Student: The target is a DUF2004 domain-containing protein from Eubacteriales: MDAVGKMLDEAEKLAEKAKAAIKAALADEDSRYHSVVTFFMEFHRDDVGPDIAAELFPGTDPSKLSFGEMVDFLKLKRFGSLVDDEMEQQVFIMDMSFNPEITDELMVIYFDLNQEIFCITHES

The starting nanobody, numbered sequentially, is: QVQLVETGGGLVQPGGSLRLSCTASGFTFSDAVMTWYRQAPGKQRELVAVIDIRFDFENYTDSVRGRFTISRDNTKNMVYLQMNSLKPEDTAVYYCNVNRSDSWGQGTQVTVSS

The predicted pose of the binder on its target:
Amino acid sequence: MDAVGKMLDEAEKLAEKAKAAIKAALADEDSRYHSVVTFFMEFHRDDVGPDIAAELFPGTDPSKLSFGEMVDFLKLKRFGSLVDDEMEQQVFIMDMSFNPEITDELMVIYFDLNQEIFCITHES
Amino acid sequence: QVQLVETGGGLVQPGGSLRLSCTASGFTFSDAVMTWYRQAPGKQRELVAVIDIRFDFENYTDSVRGRFTISRDNTKNMVYLQMNSLKPEDTAVYYCNVNRSDSWGQGTQVTVSS
């Protein structure tokens, strides 16, 4: 099985790796990703308003969720390579959302072919 | 439509330097995530460097860390890749991209040859 097939078969494991990295970045103010992951959590807990926040985090009081606890609500929306007919790309991109029916904001994780996180960013 | 134009490639000796430029349009530059990729003959395209313009961070693959620097000029909507201490294994066509767009430029050839 080639590296592309291994990456796609490991999607759940890589999603858990991504969540752990997001939690680590939230806890470390010196992380290069601290600001983007903090913005993402603030937006969905505090900025969307209480009615939307309650829908995003069912069964909770969102005002009492820590940002680390919120990470556990992230769902895998898409995982795949960016490929066109003329070239292959050696990176895989994971999109995670709290609820794609409610929010257009995505946490976006780039993985290299060694299953290492290259970048954590966002897309709106 | 997203449009990307890479320039600045050329032939250099090992240890030399080049600065690549990416001119980009068709998107909001101040919110963009810009990337450099490279593709050597017979190899898969690989990610080289990334910059998140809104949150102002960058990262590099290990093979270029400490030698390459990604940067930007928001007034010109340009992203740069300063390549120092070039090695023959850096020989490739270099491409920039924005927000994982399906749109690609023609790339710019970098050849490092002794």

Tutor: None of these binders has been made or tested, so every structure and outcome is a prediction.

Student: The first round is F57→Q in the binder's CDR2. The phenylalanine lies against target R32, Y33, V36, C119 and T121. What happens?

Tutor: It ranks better and becomes the parent, the design that further edits build on. Q57 keeps touching target Y33 and hydrogen-bonds to the backbone of I120. The pose shifts, and binder L47 gains a backbone hydrogen bond to target Q90 while binder Q44 loses its contact there. An amide may suit this spot because it can pair with a strand's backbone, which a phenyl ring cannot.

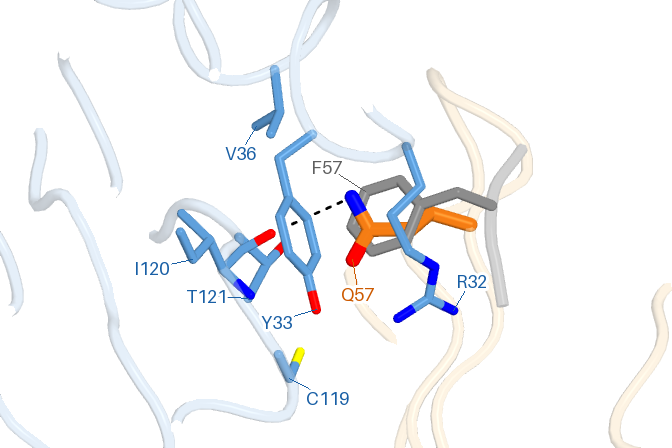
F57→Q near target R32, Y33, V36, C119, I120 and T121, with the old side chain gray, the new one orange and the target's residues blue. Here and below, any dashes link polar atoms that lie close in one sampled model; the description keeps to bonds found in a majority of the models.

Student: Next is V33→L in CDR1, where the valine only grazes target T121 and H122.

Tutor: This ranks far worse, so the parent stays. L33 does rest against target T121, and the contacts don't explain the drop.

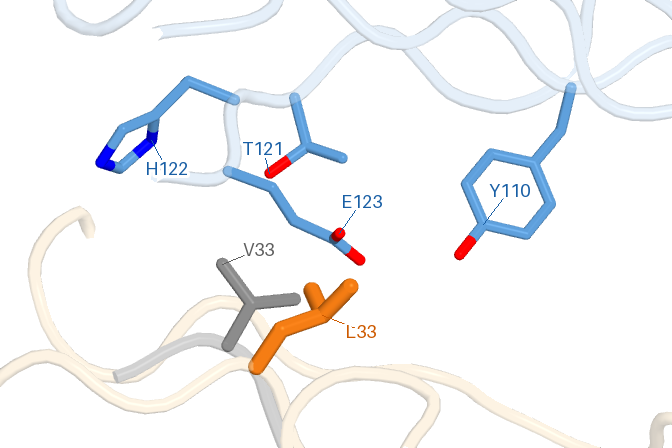
V33→L beside target Y110, T121, H122 and E123.

Student: What about M34→A/D56→G, in CDR1 and CDR2? Neither residue has a lasting contact with the target.

Tutor: The pair ranks better and is carried forward. The new residues stay clear of the target too, but framework Y37 and R45 now meet target M87, and R45 makes a backbone hydrogen bond with target E88. The effect is presumably indirect, perhaps through loop shape, and neither edit can be credited alone.

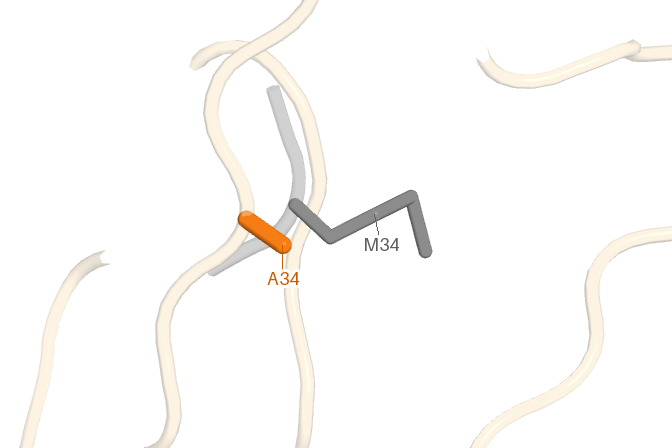
M34→A, with no target residue near enough to draw.

Student: Now V33→L/I53→T. In this parent V33 touches target T121 and E123, while I53 in CDR2 has no regular contact.

Tutor: That gives a better-ranking design, our new parent. L33 lies across target Y110 and T121, and T53 stays off the target. Leucine's reach may help it cover the tyrosine ring. Yet the same edit ranked far worse earlier, so its value seems to depend on T53, the intervening A34 and G56, or some combination.

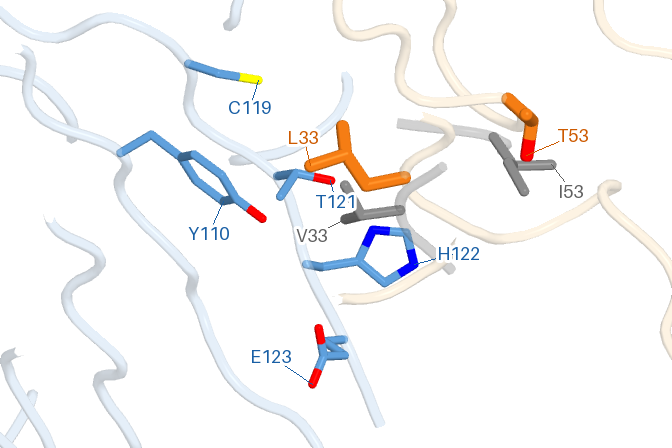
V33→L/I53→T with target Y110, C119, T121, H122 and E123.

Student: Then D31→S/R100→P. D31 in CDR1 hydrogen-bonds to target H122. R100 in CDR3 forms salt bridges with target D95 and E123 and leans on L82 and I93, though it sits near the positive R78.

Tutor: The result ranks far worse, and the binder can't be placed reliably. Proline has no charge for the acidic pair and constrains the backbone, a plausible cause, though the serine may contribute.

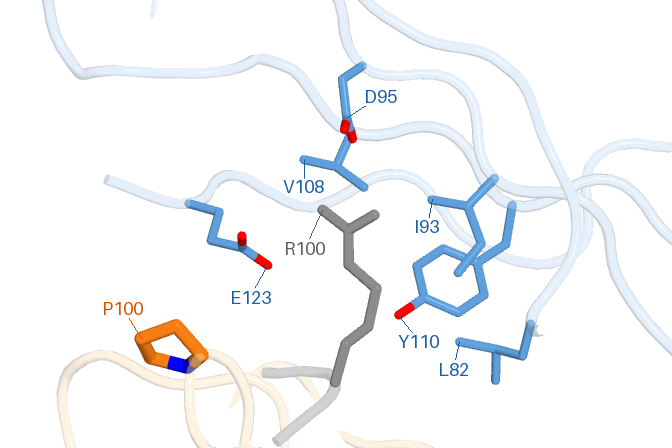
R100→P laid onto the parent's pose, near target L82, I93, D95, V108, Y110 and E123.

Student: How does D31→N/F55→L fare? D31 has its bond to target H122, and F55 in CDR2 nestles among target S35, V36, F39 and H122.

Tutor: Far worse than the parent, with no trustworthy pose. Leucine may fill the space between the target's helix and strand less well than a flat ring, but the lost charge at binder position 31 could also matter.

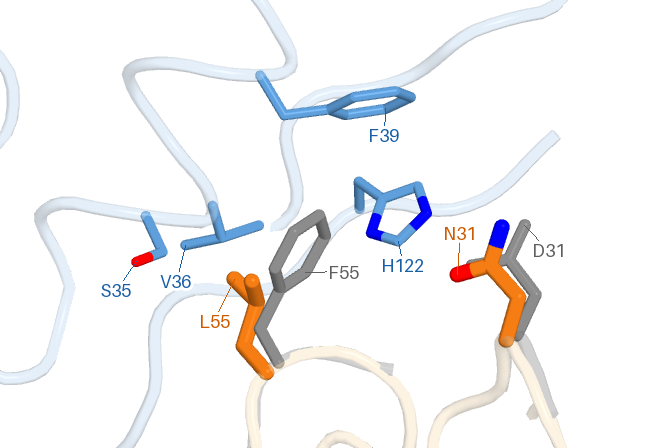
D31→N/F55→L overlaid on the parent's pose, with target S35, V36, F39 and H122.

Student: And D31→S/L33→A? These residues contact target H122, and Y110 and T121, respectively.

Tutor: They rank worse. S31 makes a backbone hydrogen bond with target S124 in place of the bond to H122, and A33 only brushes Y110, T121 and H122. Binder V50 and D52 pick up contacts nearby, apparently too little to make up for the two shorter side chains.

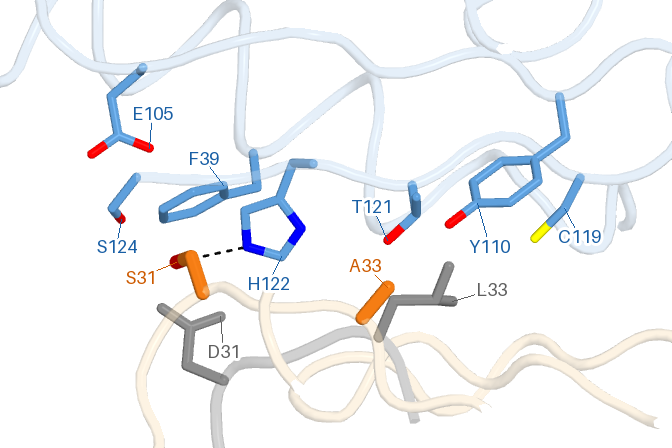
D31→S/L33→A among target F39, E105, Y110, C119, T121, H122 and S124.

Student: Consider F55→Y/N59→D. F55 sits by the target's helix and H122. N59, also in CDR2, touches target F118 and hydrogen-bonds to its backbone.

Tutor: This variant ranks far worse, and its placement is uncertain. Tyrosine adds a hydroxyl to a largely nonpolar site, while aspartate gives up the amide's ability to donate a hydrogen bond. Either could be responsible.

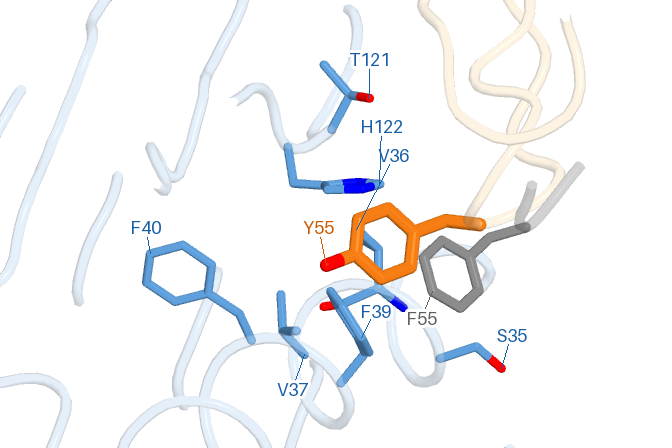
F55→Y set onto the parent's pose, amid target S35, V36, V37, F39, F40, T121 and H122.

Student: What does L33→V/G56→N do? L33 covers target Y110 and T121, and G56 has no stable contact.

Tutor: It ranks far worse, with no dependable pose. Valine was compatible with earlier parents, so reverting to it may not be the whole story. Glycine might allow a CDR2 turn that asparagine disfavors, but the effects can't be separated.

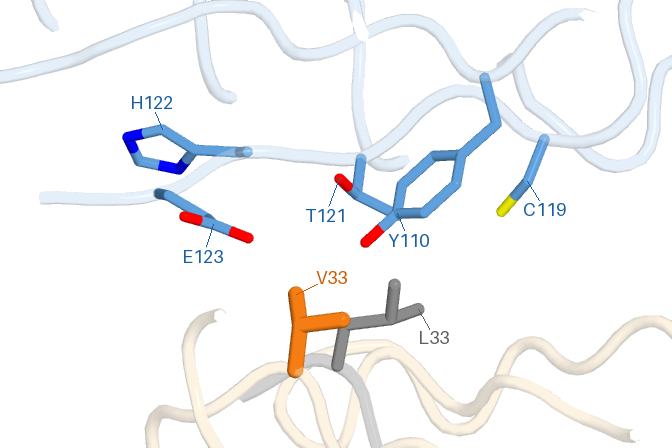
L33→V near target Y110, C119, T121, H122 and E123.

Student: Here is R54→K/F55→L. Both CDR2 residues lie against target F39, and F55 also meets S35, V36 and H122.

Tutor: The ranking is far worse, and no convincing pose emerges. Lysine keeps the charge but lacks arginine's flat end group. Leucine at 55 has now accompanied this result with different partners, which casts suspicion on it without isolating it.

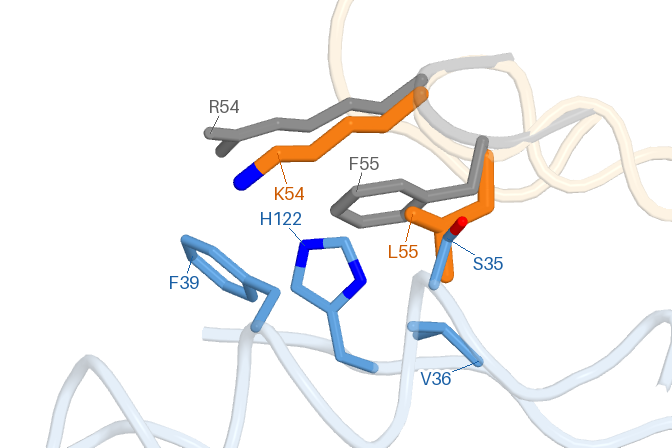
R54→K/F55→L superimposed on the parent's pose, beside target S35, V36, F39 and H122.

Student: What of L33→I/N99→Q? L33 rests on target Y110 and T121, and N99 in CDR3 on target E123.

Tutor: Together they rank worse. I33 keeps leucine's partners and adds target V108, but Q99 only skims E123 and S124, and binder R100 loses target L82. Binder D52 gains hydrogen bonds to target H122. A disturbed CDR3 may outweigh those gains, which shows that extra contacts don't guarantee a better design.

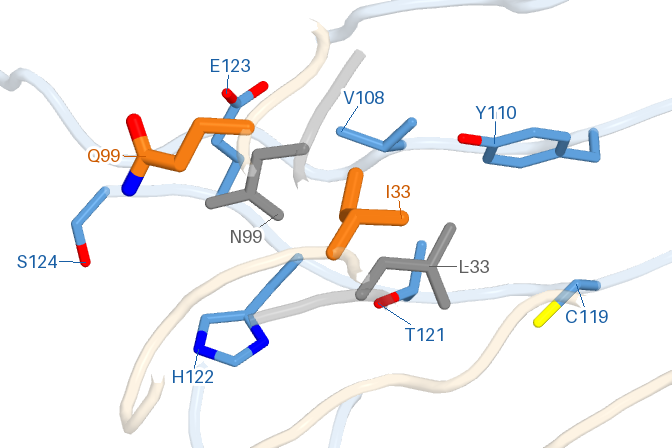
L33→I/N99→Q with target V108, Y110, C119, T121, H122, E123 and S124.

Student: Take N59→A alone. The asparagine touches target F118 and bonds to its backbone.

Tutor: That edit ranks far worse. A59 still touches target F118 and reaches C119, but the hydrogen bond is gone. Binder V50 also loses target F118, and binder L33 loses T121. The amide probably helps align CDR2 with this strand, an idea that also fits the aspartate variant.

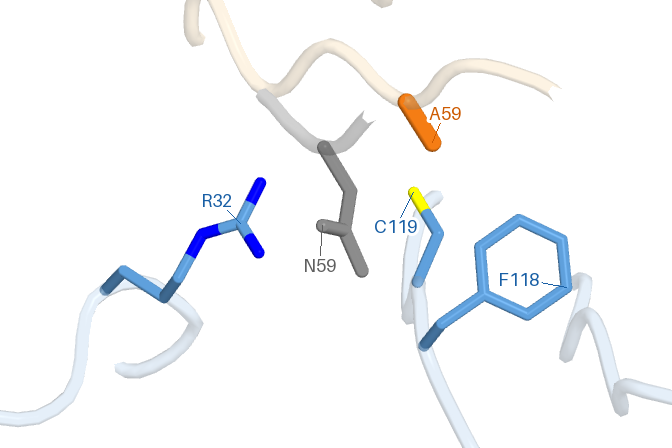
N59→A beside target R32, F118 and C119.

Student: And F55→W, at the site lined by target S35, V36, F39 and H122?

Tutor: Tryptophan ranks far worse, and the pose moves. W55 touches target F39, F43 and H122 and hydrogen-bonds to E105 and S124, but it leaves S35 and V36. Binder D31 loses its bond to target H122, and binder Y37 loses target M87. The larger ring probably doesn't fit where phenylalanine does.

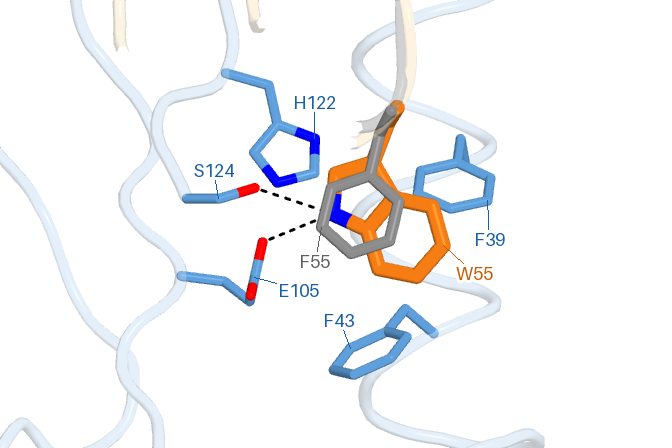
F55→W with the parent laid onto the new pose, near target F39, F43, E105, H122 and S124.

Student: Now V50→F/F55→Y. V50 in CDR2 lies on target F118 and C119, and F55 occupies its usual site by the helix.

Tutor: It ranks far worse, and the binding position is unresolved. Both side chains grow where the binder already meets the target, so crowding is plausible, though either edit could cause it.

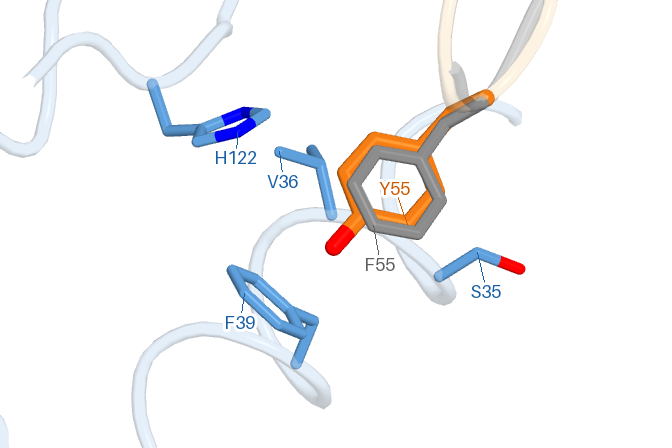
F55→Y placed on the parent's pose, with target S35, V36, F39 and H122.

Student: How about D31→E/R54→K, each keeping its charge? D31 bonds to target H122, and R54 leans on target F39.

Tutor: The pair ranks worse. E31 has no persistent contact, and K54 makes only glancing contact with target F39 and H122. Length and shape seem to matter beyond charge. A pose survives here, which further suggests that leucine contributed to the R54→K/F55→L result.

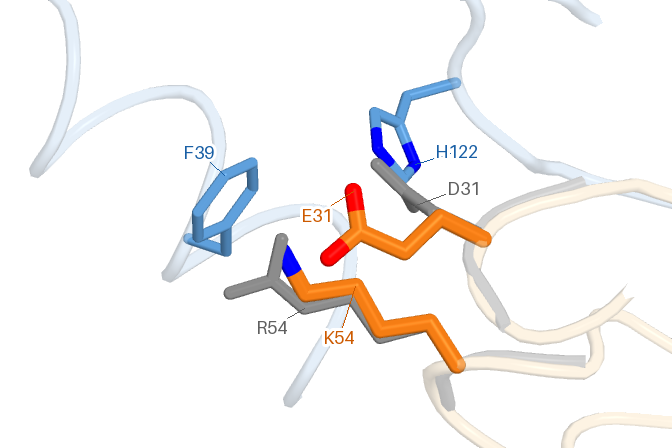
D31→E/R54→K next to target F39 and H122.

Student: Then F55→L/R100→Q. F55 meets the target's helix and H122, while R100 pairs with target D95 and E123 and touches L82 and I93.

Tutor: This ranks far worse, and the binder adopts a different pose. L55 loses regular contact with the target. Q100 ends up on target V36 and T121, hydrogen-bonding to T121 and the backbone of I120. Removing both the ring and the salt bridges probably leaves too little to hold the original orientation.

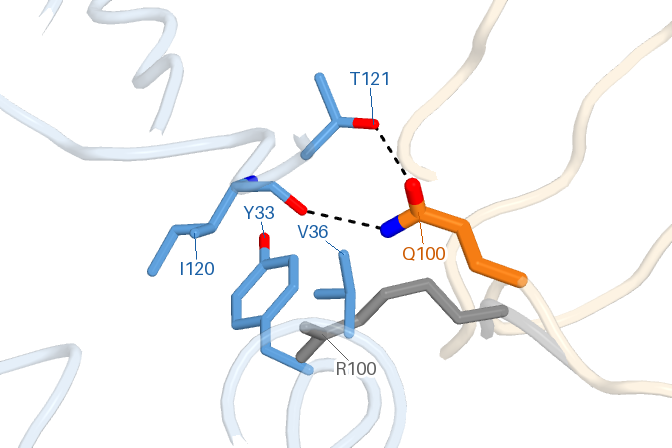
R100→Q with the parent overlaid on the new pose, near target Y33, V36, I120 and T121.

Student: Which design comes out on top?

Tutor: The parent from round four, carrying V33→L/M34→A/I53→T/D56→G/F57→Q. It ranks far better than the start and has a confidently predicted interface. Its sequence is: QVQLVETGGGLVQPGGSLRLSCTASGFTFSDALATWYRQAPGKQRELVAVIDTRFGQENYTDSVRGRFTISRDNTKNMVYLQMNSLKPEDTAVYYCNVNRSDSWGQGTQVTVSS

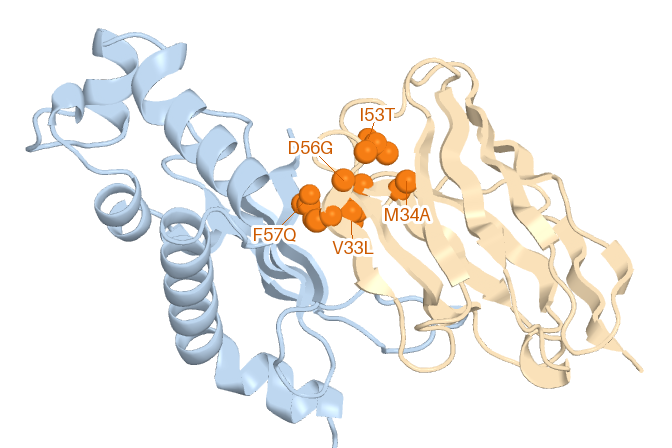
The final complex, with the target pale blue, the binder pale orange and the side chains that differ from the start as orange spheres.

Student: So what does this target want from a binder?

Tutor: The predictions favor a binder that follows the target's strand from F118 to E123, with amides at binder positions 57 and 59 bonding to its backbone, and phenylalanine at 55 between the helix and H122. Single edits support those choices most directly.

The evidence elsewhere is less direct. It favors leucine at binder position 33 over target Y110 and T121, in the company of A34, T53 and G56. It also favors keeping the binder's compact V50, D31 bonded to target H122, R54 against target F39, and N99 and R100 by target E123, with the arginine also reaching D95. Binder D52 bonds to target T121, and framework residues 37 and 44 to 47 meet the target's loop from D85 to Q90, though none of these was varied.

The predictions argue against shrinking or enlarging the ring at 55, removing the amide at 59 or the charge at 100, and assuming that a similar side chain will serve equally well.